# Mutations in a minibinder against a Nocardia DUF222 protein

The target is the DUF222 domain-containing protein from Nocardia mangyaensis.

Target sequence: MLRSAPEQHAATVAGQLRLGSGFATAERPDIIERLSSLDNALAAFLSDAVELELSMKDRDRPGQATTLQCWLTGWPRLVSTSSHQALTASLVEVRDDLRRQLDDVKSRNAPQRNRQTL

Starting binder: PSKALELVEKIFKNSDNPKKIEELGKELMEEVRKLSVNEAKAIYAYFRENIPSEFEDHPEGRDLAYKFALEMKEIIREKAQ

All structures and changes in binding described here are computational predictions, not measurements.

## Helices 3 and 5

Step 1 makes K67H in binder helix 5, where the lysine rests against target W71. Computed binding goes up, and the variant becomes the running best. H67 only grazes W71, but binder R48 gains hydrogen bonds with target L17 and R18, and binder Y44 settles against target E51. The benefit may therefore be indirect.

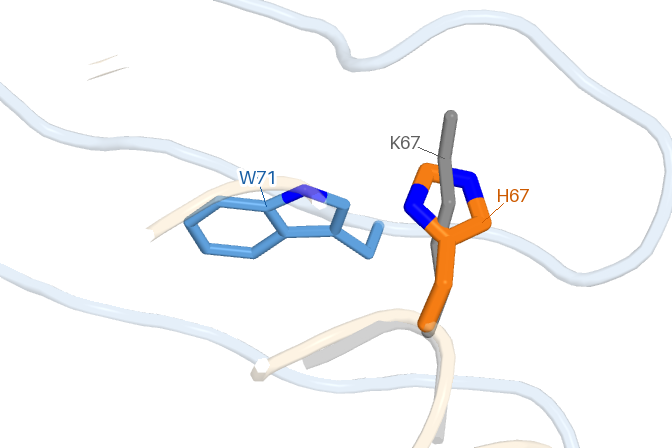
K67H beside target W71, with the old side chain in gray, the new one in orange and the target in blue. Each close-up shows one of several predicted models, with close polar atoms joined by dashes; some don't hold up in repeat predictions, and the text doesn't count them.

Step 2 tests K41Y in helix 3, replacing a lysine that forms a salt bridge with target E7. The variant underperforms in silico and is dropped. Y41 lies against target P6 and binder R77 reaches target Q8, but these contacts apparently do not repay the lost charge pair.

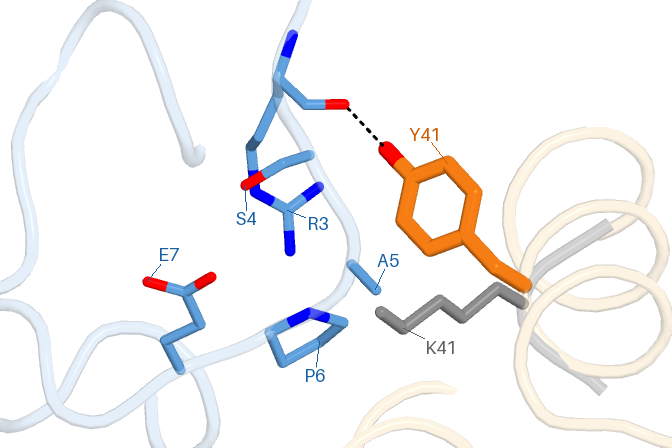
K41Y with target residues R3 through E7.

In step 3, K73I replaces a lysine that hydrogen-bonds to the target backbone at S47 and V50, touches D48 and forms a salt bridge with E51. Computed binding goes down sharply. The binder can no longer be placed reliably, probably because isoleucine offers neither charge nor side-chain hydrogen bonds to this acidic site.

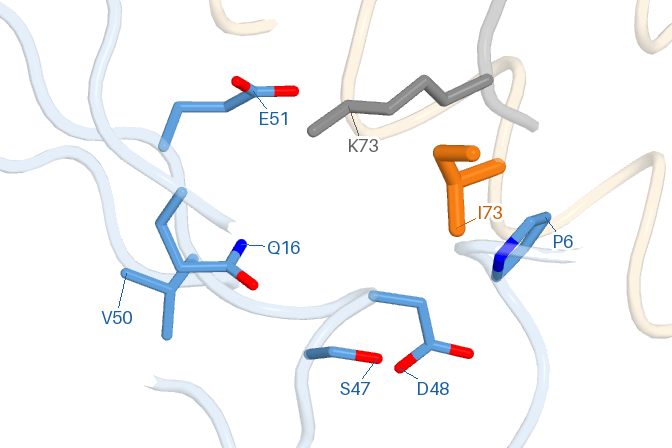
K73I among target S47, D48, V50 and E51.

Step 4 combines R62I+D63L. Binder R62 pairs with target E53 and lies against W71, near the target's R77, while binder D63 hydrogen-bonds to W71. The pair is predicted to be strongly deleterious, and no dependable binding geometry emerges. Lost polar contacts are a likely cause, though this step cannot separate the two mutations.

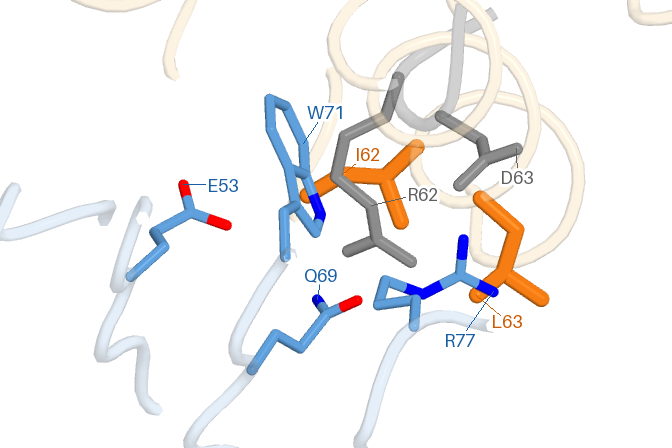
R62I+D63L with target E53, Q69, W71 and R77.

Step 5 introduces Y44P at a tyrosine that touches and hydrogen-bonds to target E51. Computed binding goes down. P44 has no lasting target contact, and hydrogen bonds from binder Y66 to target R18 and from binder K73 to the target backbone disappear, although binder H67 gains one to the backbone of target W75. Proline removes the hydroxyl and may also distort helix 3.

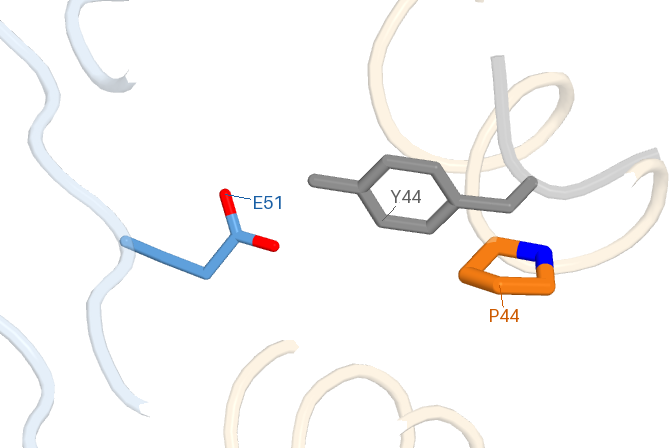
Y44P next to target E51.

## Helix 4 and positions around target E51 and E53

Step 6 makes F55M at a helix 4 position without persistent target contact. The variant outperforms the running best in silico, so F55M is carried forward with K67H. M55 also stays off the target, and binder Y44 loses its packing against target E51 while keeping the hydrogen bond. The contacts do not explain the gain.

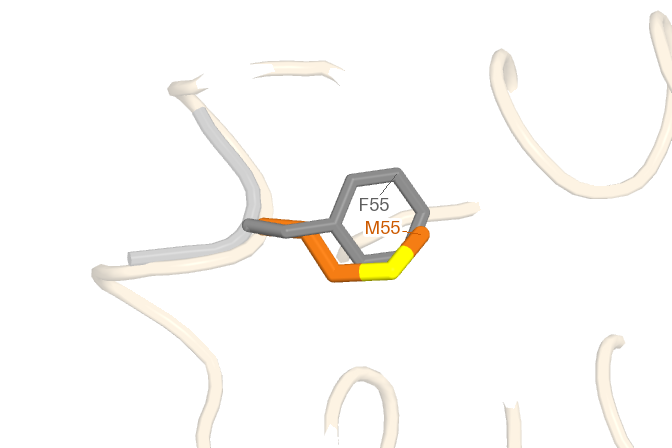
F55M, with no target residue near enough to be drawn.

Step 7 applies R62K+E74K. Binder R62 forms a salt bridge with target E53, whereas binder E74 has no stable partner on the target. The combination is predicted to be neutral and is not retained. K62 keeps the salt bridge and K74 only brushes target D48, which suggests that either basic side chain can serve at position 62.

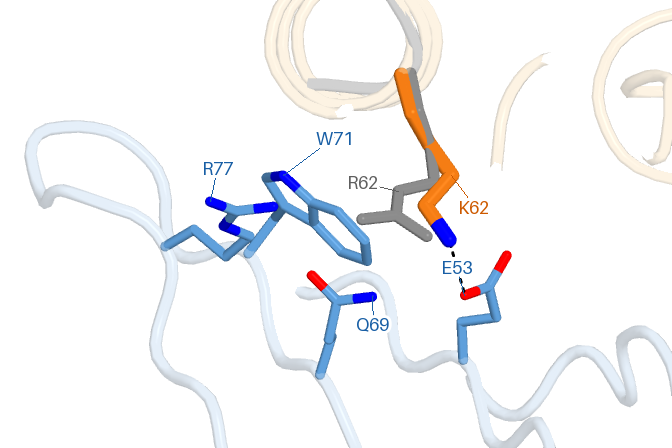
R62K with target E53, Q69, W71 and R77.

In step 8, F47A+A69L changes a phenylalanine with no regular target contact and an alanine that sits against target E51. The pair is predicted to be beneficial, and both mutations join the running best. L69 still meets E51, and A47 remains off the interface. Leucine may fill the space better, or the binder may repack internally, but neither mutation is tested alone.

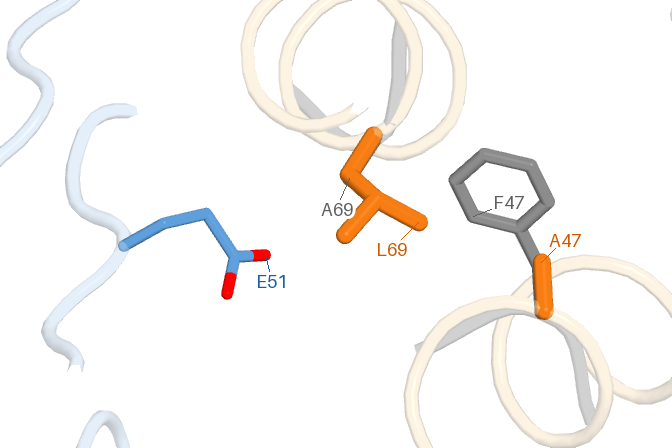
F47A+A69L with target E51.

## The target's Q16–S21 segment and the strands bearing E51 and W71

Step 9 tests R48L+E56K. Binder R48 hydrogen-bonds to the backbone of target Q16 and L17, lies along R18 with a further bond from its own backbone, and forms a salt bridge with E51. Binder E56 hydrogen-bonds to target S21. The variant underperforms by a wide margin in silico, and its placement on the target is uncertain. Losing either set of polar contacts could be responsible.

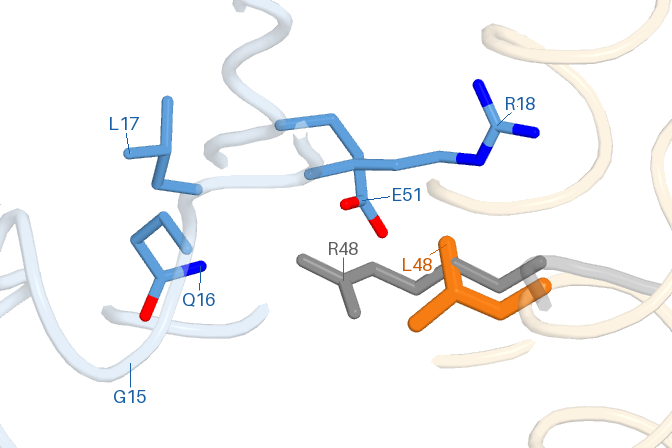
R48L with target G15 through R18 and E51.

Step 10 makes L70R at a leucine nestled among target A49, V50, E51, W71 and L72. Computed binding goes down steeply, with no trustworthy pose to inspect. A long, charged side chain probably fits poorly in this largely nonpolar patch, despite the acidic residues nearby.

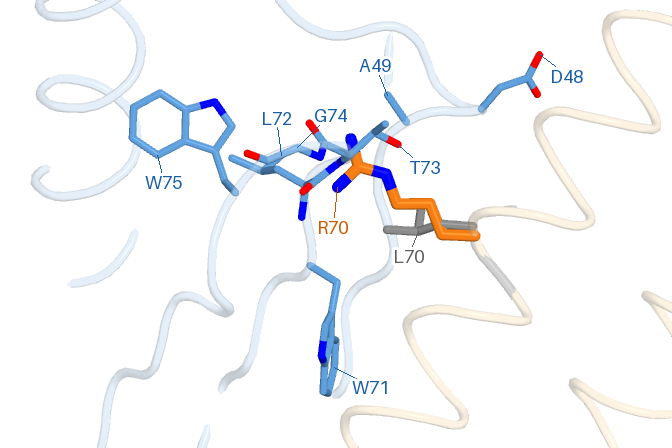
L70R laid onto the earlier design's pose, near target D48, A49 and W71 through W75.

Step 11 takes E56K alone. The glutamate hydrogen-bonds to both the backbone and side chain of target S21, but also sits near the like-charged target E53. The mutation is predicted to be highly deleterious. K56 finds no stable contact, and binder D63 loses its salt bridge with target R77. Accepting hydrogen bonds from S21 appears to matter more than relieving the repulsion.

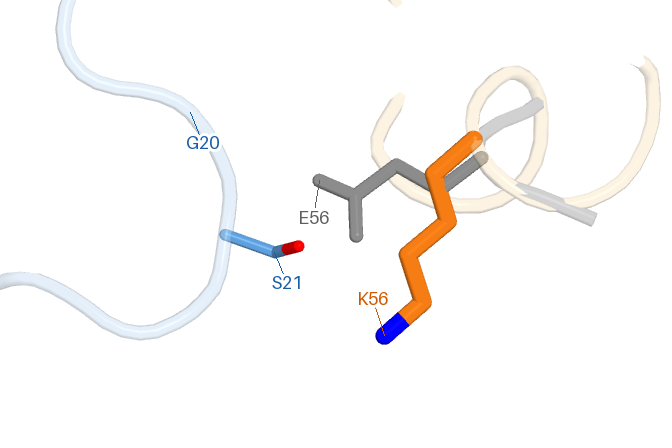
E56K beside target G20 and S21.

In step 12, Y44F removes the hydroxyl that hydrogen-bonds to target E51. The variant underperforms the running best in silico. F44 makes only glancing contact with E51, and binder L69 loses its packing there while binder R48 gains some. Together with Y44P, this suggests that the hydroxyl matters and the ring alone is insufficient.

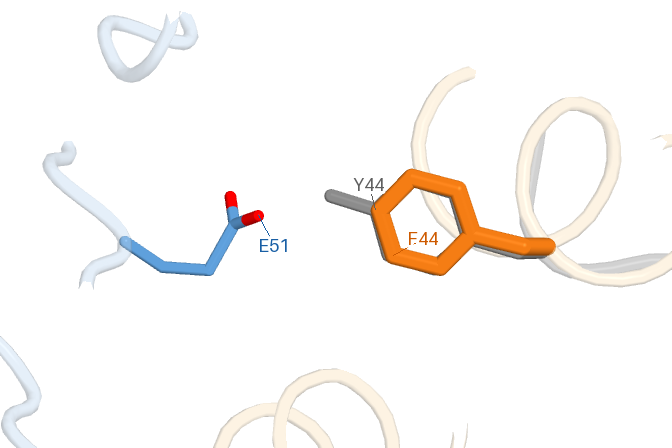
Y44F next to target E51.

Step 13 introduces D63K at an aspartate that hydrogen-bonds to target W71 and pairs with target R77. Computed binding goes down markedly. K63 leans on W71 but makes neither polar contact, and binder L70 loses touch with target L72. The site seems to favor a negatively charged hydrogen-bond acceptor.

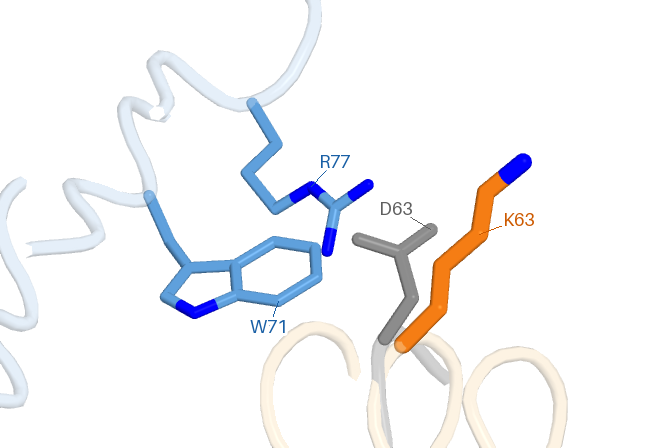
D63K with target W71 and R77.

Step 14 tests L70I at the leucine that contacts target A49, V50, E51, W71 and L72. The mutation is predicted to be deleterious. I70 keeps most of these neighbors but trades V50 for target T73, to which binder E74 gains a hydrogen bond. Shape probably counts here as well as hydrophobicity, since isoleucine branches closer to the backbone.

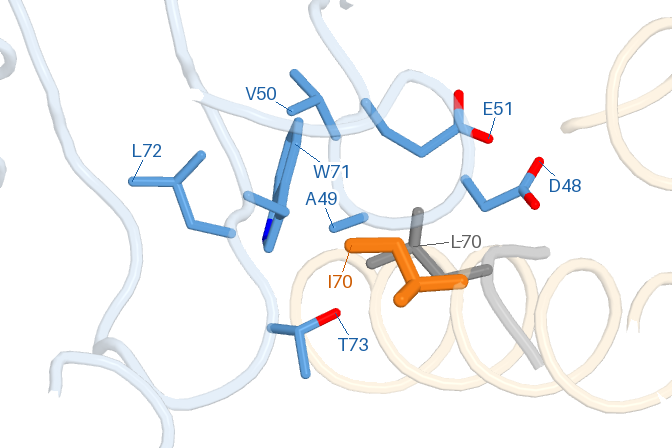
L70I among target D48 through E51 and W71 through T73.

In step 15, R48T shortens the arginine that links target Q16, L17 and R18 with E51. The variant underperforms severely in silico. T48 retains only packing against R18, and the binder shifts. Binder D63 gains packing against target R77, but binder I51, E56 and L69 lose contacts with target R18, S21 and E51, respectively. Arginine's reach and charge likely help hold the whole binder in position.

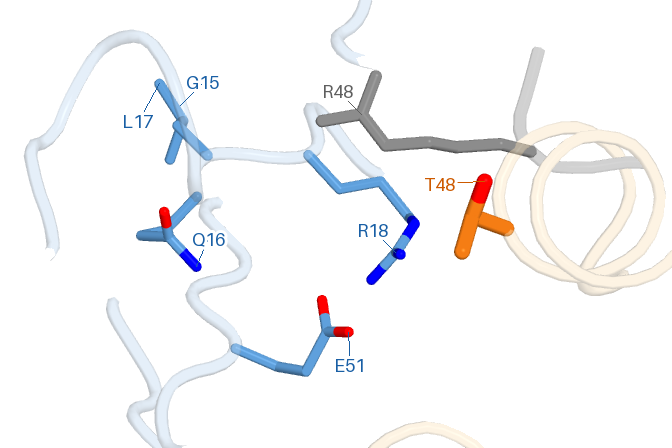
R48T with target G15 through R18 and E51.

Step 16 applies R48Q+I51E, changing the same arginine and a loop isoleucine that rests on target R18 and hydrogen-bonds to it through its own backbone. Computed binding goes far down. Q48 scarcely reaches target R18 and E51, and the new glutamate forms no lasting contact, even with R18. Binder Y66 also lets go of target E53, and binder E56 loses packing against target S21. The result fits a need for arginine at position 48, although I51E may contribute.

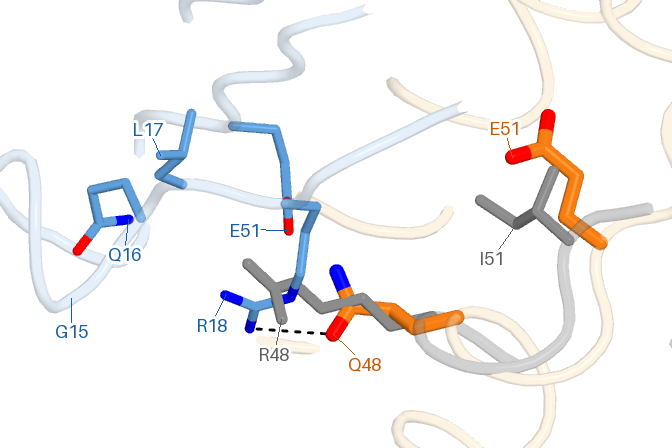
R48Q+I51E with target G15 through R18 and E51.

## The whole interface

The overall best design is that of step 8, carrying F47A+F55M+K67H+A69L. It far outperforms the starting binder in silico, and its interface is predicted with confidence.

Final binder: PSKALELVEKIFKNSDNPKKIEELGKELMEEVRKLSVNEAKAIYAYARENIPSEMEDHPEGRDLAYHFLLEMKEIIREKAQ

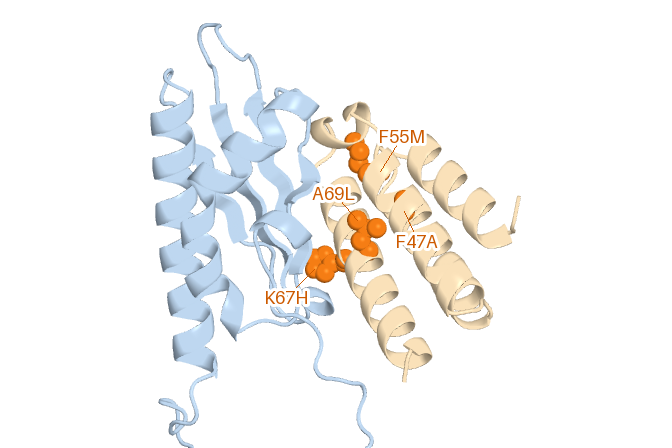
The final complex, with the target in pale blue, the binder in pale orange and side chains that differ from the start as orange spheres.

The predictions favor a binder that meets this target with specific polar contacts around a nonpolar core. In that core, binder L70 sits between target A49–E51 and W71–L72, and leucine is preferred over both isoleucine and arginine. Binder Y66 also contacts target R18, E51, E53 and W71, though it is never varied.

Around target E51, the favored binder residues are the long, positive R48 and K73, which also hydrogen-bond to the target backbone, and Y44 with its hydroxyl. Acidic side chains suit binder position 56, facing target S21, and position 63, facing target W71 and R77. Basic ones appear to suit position 62, opposite target E53, and position 41, opposite target E7.

The predictions disfavor reversing the charge at binder positions 56 or 63, shortening R48, placing proline at 44 and exchanging salt-bridging residues for hydrophobic ones. The computed gains come from positions with light or no target contact: H67, M55, and A47 together with L69.